# Shaping a nanobody for an acidic surface on a bacterial metal-binding protein

An acidic protein surface poses a chemical problem: a binder must cover its nonpolar patches without stranding its carboxylates away from water or a polar partner. The target here is a bacterial metal-binding protein, possibly one domain of it, and the binder is a 122-residue nanobody. All structures and binding outcomes below are computed, and none is measured experimentally.

Target sequence: MNEKHTVFVCTTCASTWQDGKRVGVSGGQILFDRLTQLYEEWQLAPEFSLQAVECMSACNSPCVVTFAAAGKCTYVFGTLPAEDSAAAILECASKYHAKNDGLLPWSERPEPLKKGIVARVPPMSS

Starting nanobody: QVQLQESGGGLVQAGGSLRLSCAASGNTSNINVMGWYRQAPGKEREFVASISKRGSTYYADSVKGRFTISRDNAKNTVYLQMNSLKPEDTAVYYCAVTSRRITGYRPYDLYWGQGTQVTVSS

The predicted pose of the binder on its target:
Amino acid sequence: MNEKHTVFVCTTCASTWQDGKRVGVSGGQILFDRLTQLYEEWQLAPEFSLQAVECMSACNSPCVVTFAAAGKCTYVFGTLPAEDSAAAILECASKYHAKNDGLLPWSERPEPLKKGIVARVPPMSS
Amino acid sequence: QVQLQESGGGLVQAGGSLRLSCAASGNTSNINVMGWYRQAPGKEREFVASISKRGSTYYADSVKGRFTISRDNAKNTVYLQMNSLKPEDTAVYYCAVTSRRITGYRPYDLYWGQGTQVTVSS
């Protein structure tokens, strides 16, 4: 049986490019590594797959994280500070998990996730 | 690969207690979060409780104050003490663990036990 929820993290967000190649560690990679570390102690880790992705087509709004689950709204969050957002992302994912339809009212979202929603996609019908 | 074996299920009267155990074997050095889930007939599987490697716990609202999760890291075993059982606690209880991958886009795998039946009669 697989995890019912996924956190996708764009690891190419906030990249620096030189001569057509990415140099250094992207902001997205920093965020992913921090999330991976916190995931070790996150009690809902068995409910969520944490996955790096190379692009979610939101490069103008770095850093980018997506919450998705069958039967729930899909949220694409942008403008997340790479070094400071990881704990808030997992707190918000815990609230997303608790909602049957995944809807996250503004007042329930931690501050870095209150603004900068890139997209909210309605759930697919069961 | 990690294998999980639950034990301790059975039939109990309402108000009674049971203690579930789940032992992990195989490649256990990378196990992090351990937890318990349950699935009642006709319902989706639901989270019950989890415990991190350092002992931080989290409970579903429906079981707070009645169930206690604990773990023995030396034995890679997680326990669920279930007190004040109610008929609505009747379900198959599953153990689950997260295990760290060395590389890849997914830093953790999720492993599940086969389940143990808990039946609470009125």
């Amino acid at each position: 049986m697989n995890e019912k929820h996924t956190v996708f993290v764009c690891t190419t967000c906030a990249s620096t490019w030189q001569d057509g190649k990415r140099v250094g560690v992207s902001g997205g990679q920093i965020l992913f590594d921090r999330l991976t570390q916190l995931y070790e102690e996150w009690q809902l880790a068995p409910e969520f797959s944490l996955q790096a992705v190379e692009c979610m087509s939101a490069c103008n709004s770095p850093c980018v994280v997506t919450f998705a689950a069958a039967g729930k709204c899909t949220y694409v969050f942008g403008t997340l500070p790479a070094e400071d957002s990881a704990a808030a992302i997992l707190e918000c994912a815990s609230k997303y998990h608790a909602k049957n339809d995944g809807l996250l009212p503004w007042s329930e979202r931690p501050e870095p996730l209150k603004k900068g929603i890139v997209a909210r996609v309605p759930p697919m019908s069961s | 690969q990690v294998q999980l074996q639950e034990s301790g299920g059975g039939l109990v009267q309402a108000g009674g207690s049971l203690r579930l155990s789940c032992a992990a074997s195989g490649n256990t050095s990378n196990i992090n979060v351990m937890g318990w889930y349950r699935q009642a007939p006709g319902k989706e599987r639901e989270f019950v409780a989890s415990i991190s490697k350092r002992g931080s716990t989290y409970y579903a609202d429906s079981v707070k104050g009645r169930f206690t999760i604990s773990r023995d890291n030396a034995k890679n075993t997680v326990y669920l003490q279930m007190n004040s059982l109610k008929p609505e606690d009747t379900a198959v209880y599953y153990c689950a663990v997260t295990s760290r991958r060395i590389t890849g886009y997914r830093p953790y795998d999720l492993y599940w036990g086969q389940g143990t039946q808990v039946t609470v009669s009125s």

Numbering is sequential along each chain, not by an antibody scheme. Swapped residues always belong to the nanobody, and the partners they contact belong to the target. Each mutant is made from, and compared with, the current lead, initially the starting nanobody.

## CDR3 and its neighbors on the target's helices

The first mutant carries T98D, in CDR3, where threonine rests against target A45 and P46. The swap is computed to be strongly unfavorable, and the model cannot place the nanobody with confidence. A carboxylate probably pays too much to shed water beside these nonpolar residues.

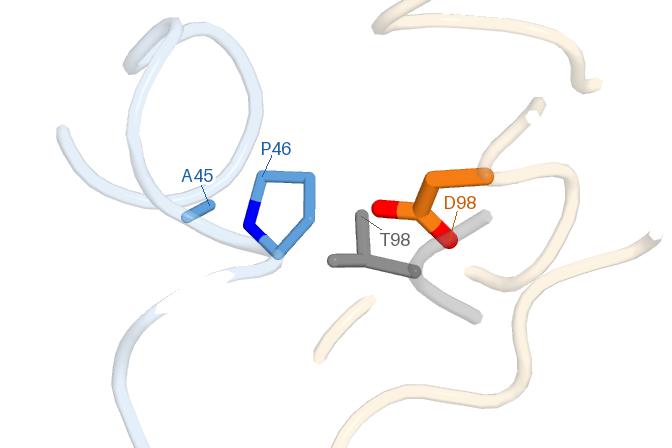
T98D beside target A45 and P46, with the old side chain gray, the new one orange and target residues blue. In every panel, a dashed line is a polar contact in that particular model; the text follows the consensus of the predictions, so the two can differ.

The next pairs S56H in CDR2 with R106Y in CDR3. S56 only grazes E41 and Q43, whereas R106 forms a salt bridge with E3, hydrogen-bonds to S49 and lies against Q51. Predicted binding is greatly reduced, with no reliable pose. Losing the arginine's charge is a plausible cause, although the histidine may contribute.

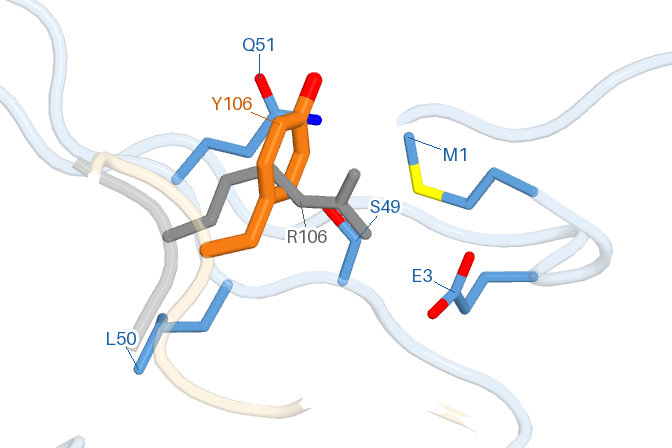
R106Y with target E3, S49 and Q51.

N32Y, R100I, Y108F and L110I are tested together. N32, in CDR1, contacts E40. In CDR3, R100 skims T36, Y108 lies on T36 and Y39 and hydrogen-bonds to the T36 backbone, and L110 covers E3 and P46. The combination is computed to be highly unfavorable. Its placement is uncertain, and no single swap can be blamed.

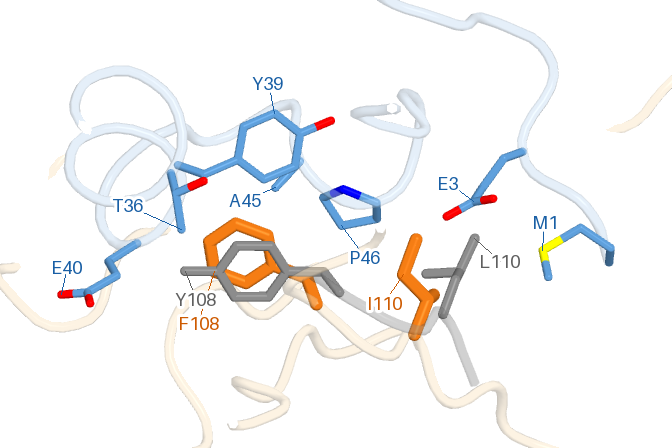
L110I and Y108F near target E3, T36, Y39 and P46.

## CDR2 and the surface around target E41 and Q43

Another mutant combines S52K, Y58F, R100Y and Y105E. S52 hydrogen-bonds to E41, Y58 lies on Q43 and L44, and R100 brushes T36. Y105 pairs backbone to backbone with target A52 and hydrogen-bonds to E54. Predicted binding is sharply reduced, leaving no dependable pose. A glutamate near target E54 could be repelled, but the other swaps confound that reading.

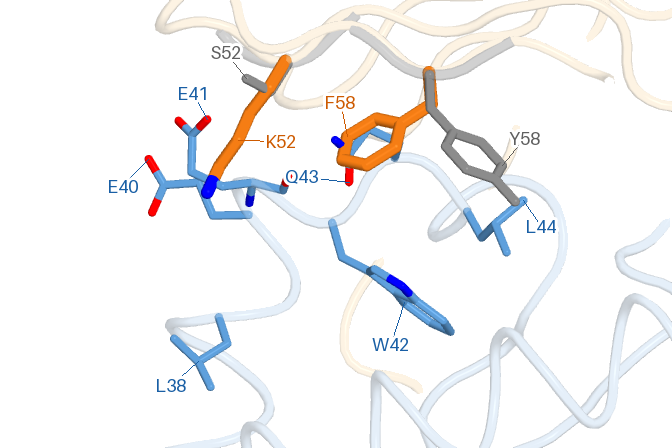
S52K and Y58F, overlaid on the current lead's pose, near target E41, Q43 and L44.

V33E and Y108E replace a CDR1 valine touching Q43 and P46 and the tyrosine on T36 and Y39. The pair is computed to be very unfavorable, and the docking is unresolved. Both swaps bring negative charge toward an acidic face, which likely opposes association.

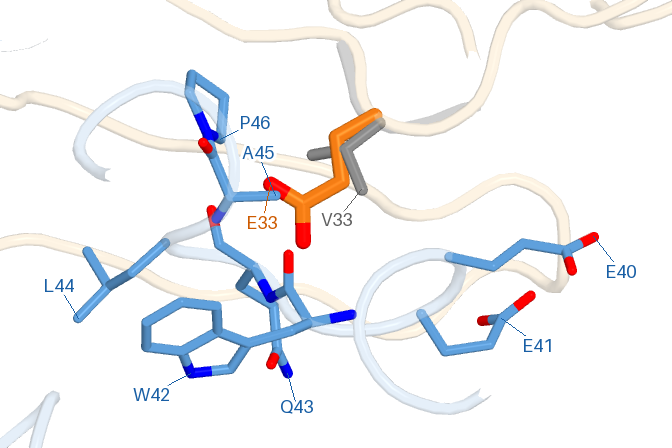
V33E, overlaid on the current lead's pose, near target E40, E41, Q43 and P46.

S50K alters a CDR2 serine that touches Q43 and hydrogen-bonds to its backbone. Predicted binding is much reduced, and no trustworthy pose emerges. Lysine suits the target's overall charge, but is probably too long for this close contact with the main chain.

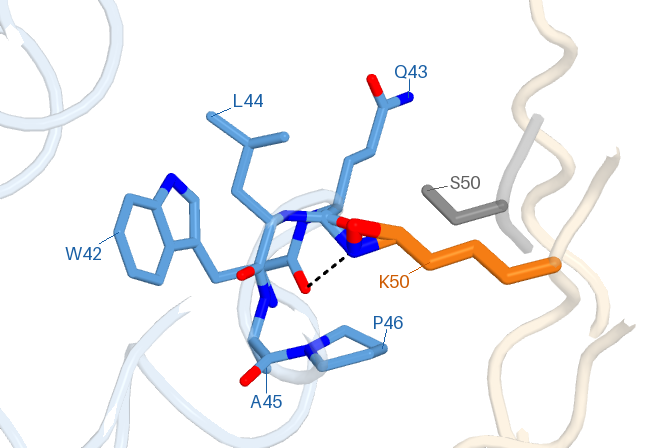
S50K beside target Q43, L44 and P46.

## Contacts with target E3, E40 and P46

N32R and L110T change the asparagine against E40 and the leucine over E3 and P46. Predicted binding is improved, and this mutant becomes the current lead. R32 forms a salt bridge with E40, while T110 keeps both contacts and adds hydrogen bonds to E3. Either new pairing with a carboxylate could explain the gain.

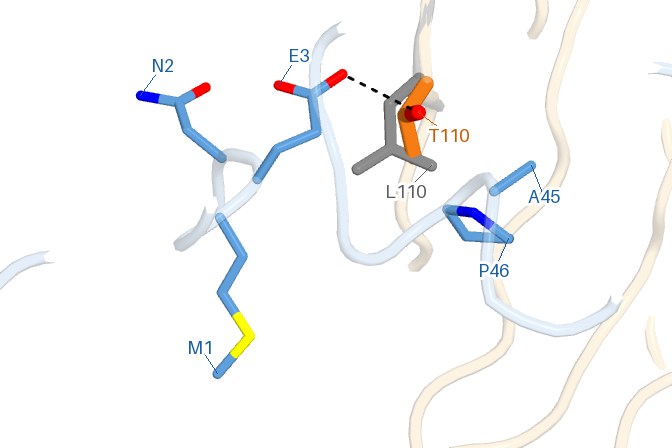
L110T with target E3 and P46.

R106L removes the arginine that bridges to E3 and hydrogen-bonds to S49. The swap is computed to be unfavorable. Leucine merely rests on Q51, and nanobody T110 also loses its hold on E3. Together with the R106Y mutant, this suggests that the arginine anchors the target's N-terminal segment.

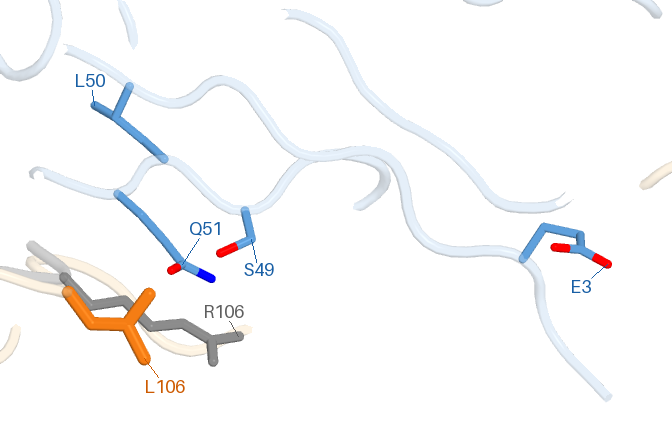
R106L with target E3, S49 and Q51.

V33Y and Y58W enlarge two residues that, in the current lead, touch E40 and Q43 respectively. Predicted binding is severely reduced, with no credible placement. Crowding by either ring is possible.

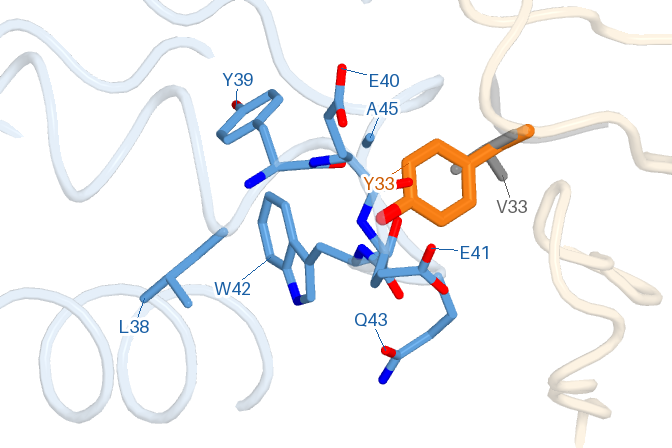
V33Y, overlaid on the current lead's pose, near target E40, E41 and Q43.

R32H, T98Y, Y105V and Y108I arrive together. R32 bridges to E40, T98 meets A45 and P46, Y105 engages target A52 and E54, and Y108 spans T36, Y39 and E40. The set is computed to be strongly unfavorable, and its pose is undetermined. A lost charge, added bulk at 98 or the removal of two rings could each be responsible.

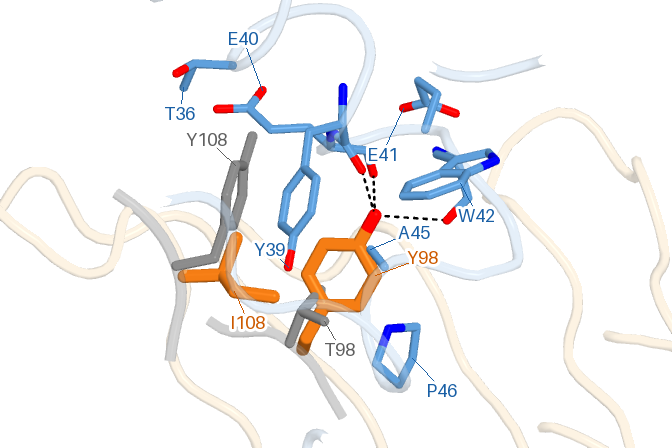
Y108I and T98Y near target T36, Y39, A45 and P46.

T98V exchanges the hydroxyl of the threonine on A45 and P46 for a methyl. Predicted binding is essentially unchanged, and the swap is not kept. Valine makes the same contacts, while nanobody Y58 gains contact with E41 and nanobody P107 loses T36. Given the aspartate result, this position appears to need a compact, uncharged shape more than a hydroxyl.

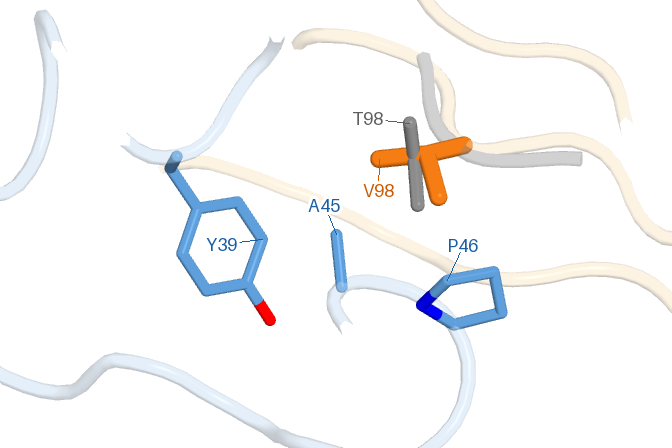
T98V against target Y39, A45 and P46.

Y108F, now alone, trims the tyrosine that lies across T36, Y39 and E40 and hydrogen-bonds to the T36 backbone. It is computed to be favorable and joins the current lead. The ring keeps its packing without the hydrogen bond, and nanobody R100 gains a salt bridge to E40. The hydroxyl may have cost more to bury than it returned. The earlier mutant containing Y108F therefore probably suffered from its other swaps.

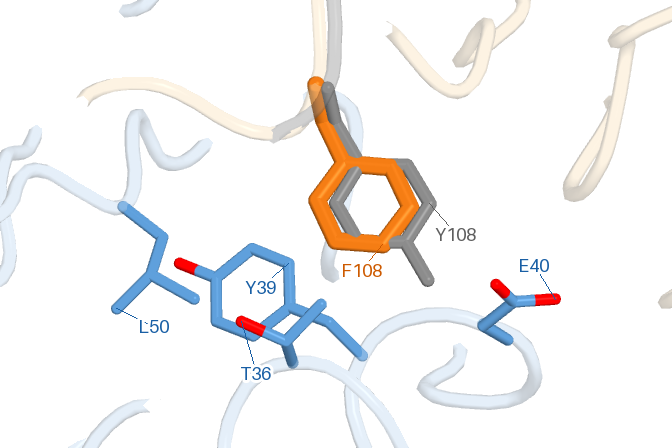
Y108F against target T36, Y39 and E40.

## The acidic rim and the target's strand

The next mutant carries R32A, K53R, G104R and T110L. R32 bridges to E40, K53 in CDR2 barely reaches E41, G104 in CDR3 sits at the edge of target F32 and A52, and T110 hydrogen-bonds to E3 and touches P46. Predicted binding is improved, and all four pass into the current lead. A32 still touches E40, R53 now bridges to it, and R104 pairs with E54. The restored L110 covers N2, E3 and P46. The new salt bridges are a reasonable explanation, though no swap is isolated.

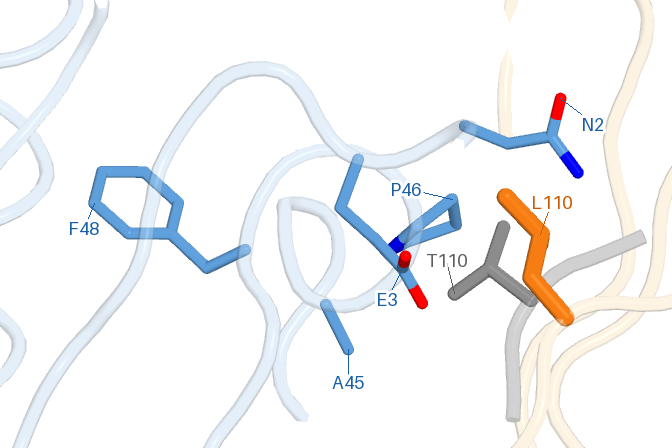
T110L with target N2, E3 and P46.

P107Y and L110R replace the CDR3 proline nestled against target F32, T36 and L50 and the leucine on N2, E3 and P46. This mutant is computed to be highly unfavorable and has no convincing pose. Tyrosine may overfill the proline's site or reshape the loop, and arginine may fit poorly at 110.

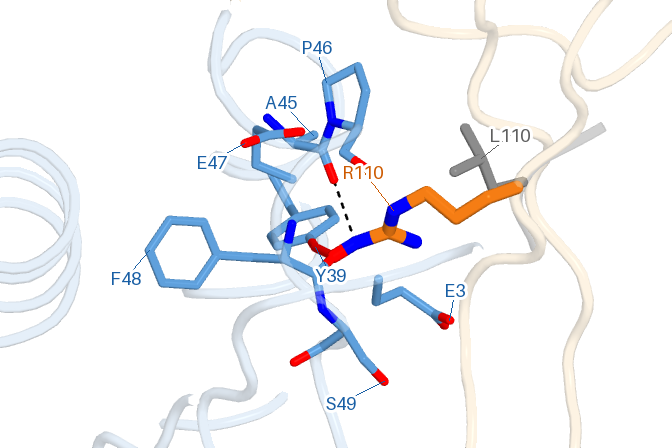
L110R near target E3, P46 and E47.

S52R, Y105F, P107T and F108P come next. S52 hydrogen-bonds to E41, Y105 to target A52 and E54, P107 fills its nonpolar site, and F108 covers T36, Y39 and E40. Predicted binding is greatly reduced, and the arrangement is uncertain. Shifting a proline by one position could distort CDR3, among other possible causes.

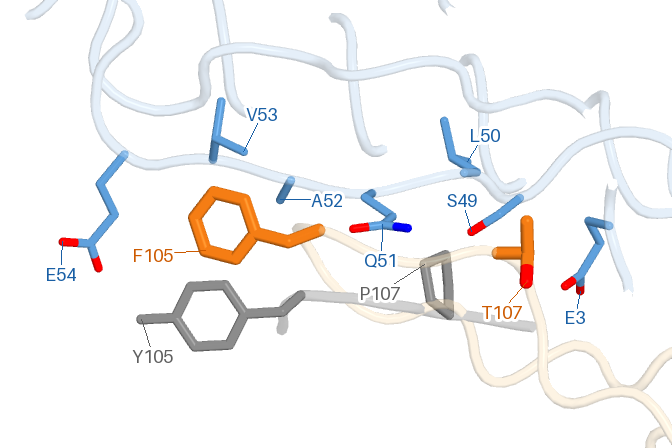
P107T and Y105F, overlaid on the current lead's pose, along target L50, A52 and E54.

## Around target P46 and E41

L110H alone replaces the leucine on N2, E3 and P46. It is computed to be strongly unfavorable. Histidine hydrogen-bonds to E3 and the backbone of A45 and F48, but framework Y37 loses its hydrogen bond to E47 and nanobody V33 leaves P46. Since both leucine and the polar threonine are accommodated, the rigid ring may be displacing its surroundings, although the contacts hardly explain so large a loss.

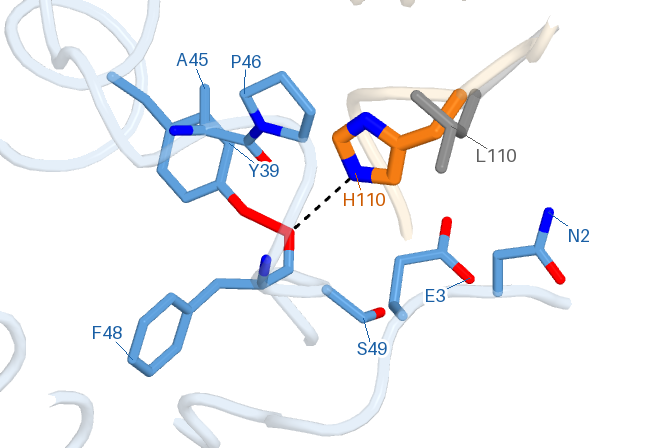
L110H among target E3, A45, P46 and F48.

S52A and R54K alter two CDR2 residues that hydrogen-bond to E41, the arginine through its backbone. Predicted binding is about the same, and neither is retained. The alanine loses the hydrogen bond but stays in contact, and the lysine keeps the backbone bond, which needs no particular side chain. The serine hydroxyl seems dispensable in this pairing.

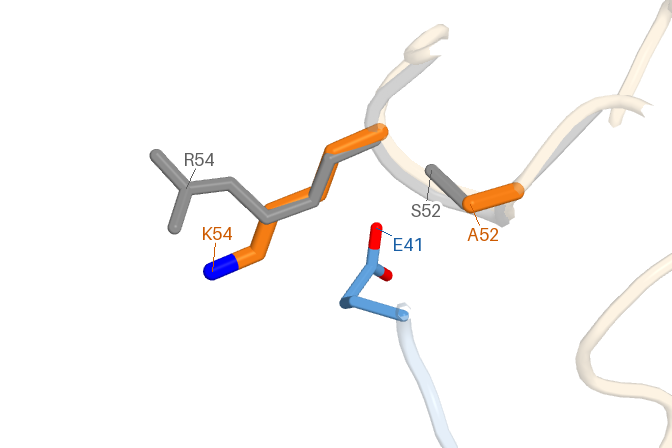
R54K and S52A beside target E41.

V33W, S50L, R100K and L110K change the valine on P46, the serine bonded to the Q43 backbone, the arginine bridging to E40 and the leucine on N2, E3 and P46. Predicted binding is much reduced. W33 nevertheless spreads from Y39 to P46, K100 keeps the E40 bridge and K110 pairs with E47. The Q43 backbone bond disappears, as does framework Y37's packing on P46 and E47, so the added bulk may disturb the original fit.

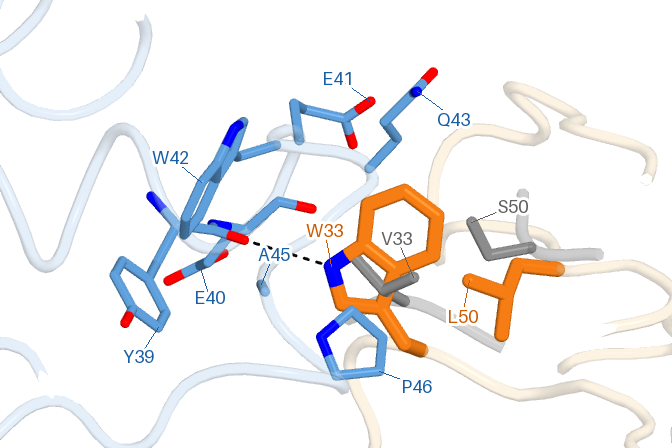
V33W and S50L near target E40, Q43 and P46.

## What the target asks of a binder

The best design is the lead produced by R32A, K53R, G104R and T110L. It differs from the start by N32A, K53R, G104R and Y108F, with greatly improved predicted binding and a confidently modeled interface.

Final nanobody: QVQLQESGGGLVQAGGSLRLSCAASGNTSNIAVMGWYRQAPGKEREFVASISRRGSTYYADSVKGRFTISRDNAKNTVYLQMNSLKPEDTAVYYCAVTSRRITRYRPFDLYWGQGTQVTVSS

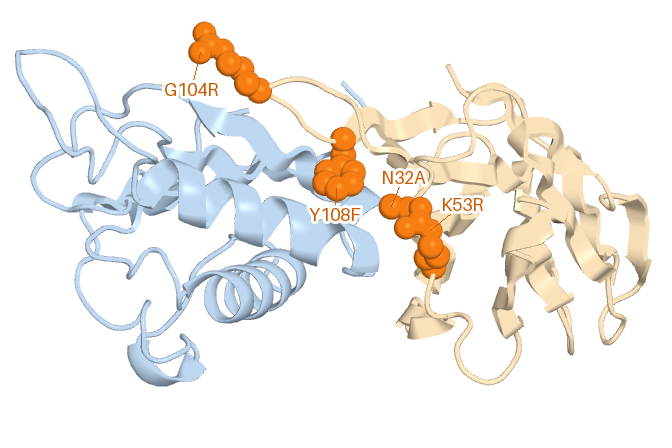
The final complex, with the target pale blue, the nanobody pale orange and side chains that differ from the start as orange spheres.

The predictions favor a closely fitted, uncharged center ringed by positive charge. At the rim, nanobody R106 pairs with target E3, R53 and R100 with E40, and R104 with E54, though only R106 is tested alone. In the center, they favor phenylalanine at 108 on target T36 and Y39, threonine or valine at 98 on A45 and P46, and leucine or threonine at 110. Nanobody S50 and Y105 hold the target's backbone, while V33, Y37 and P107 supply packing. Of these five, only S50 is probed alone.

The predictions disfavor aspartate at 98, lysine at 50, histidine at 110 and loss of the arginine at 106. Evidence from combined swaps also argues against new glutamates, large rings at 33 and replacing the proline at 107. Positive charge appears useful where it reaches a carboxylate with room to spare, and extra contacts do not improve predicted binding by number alone.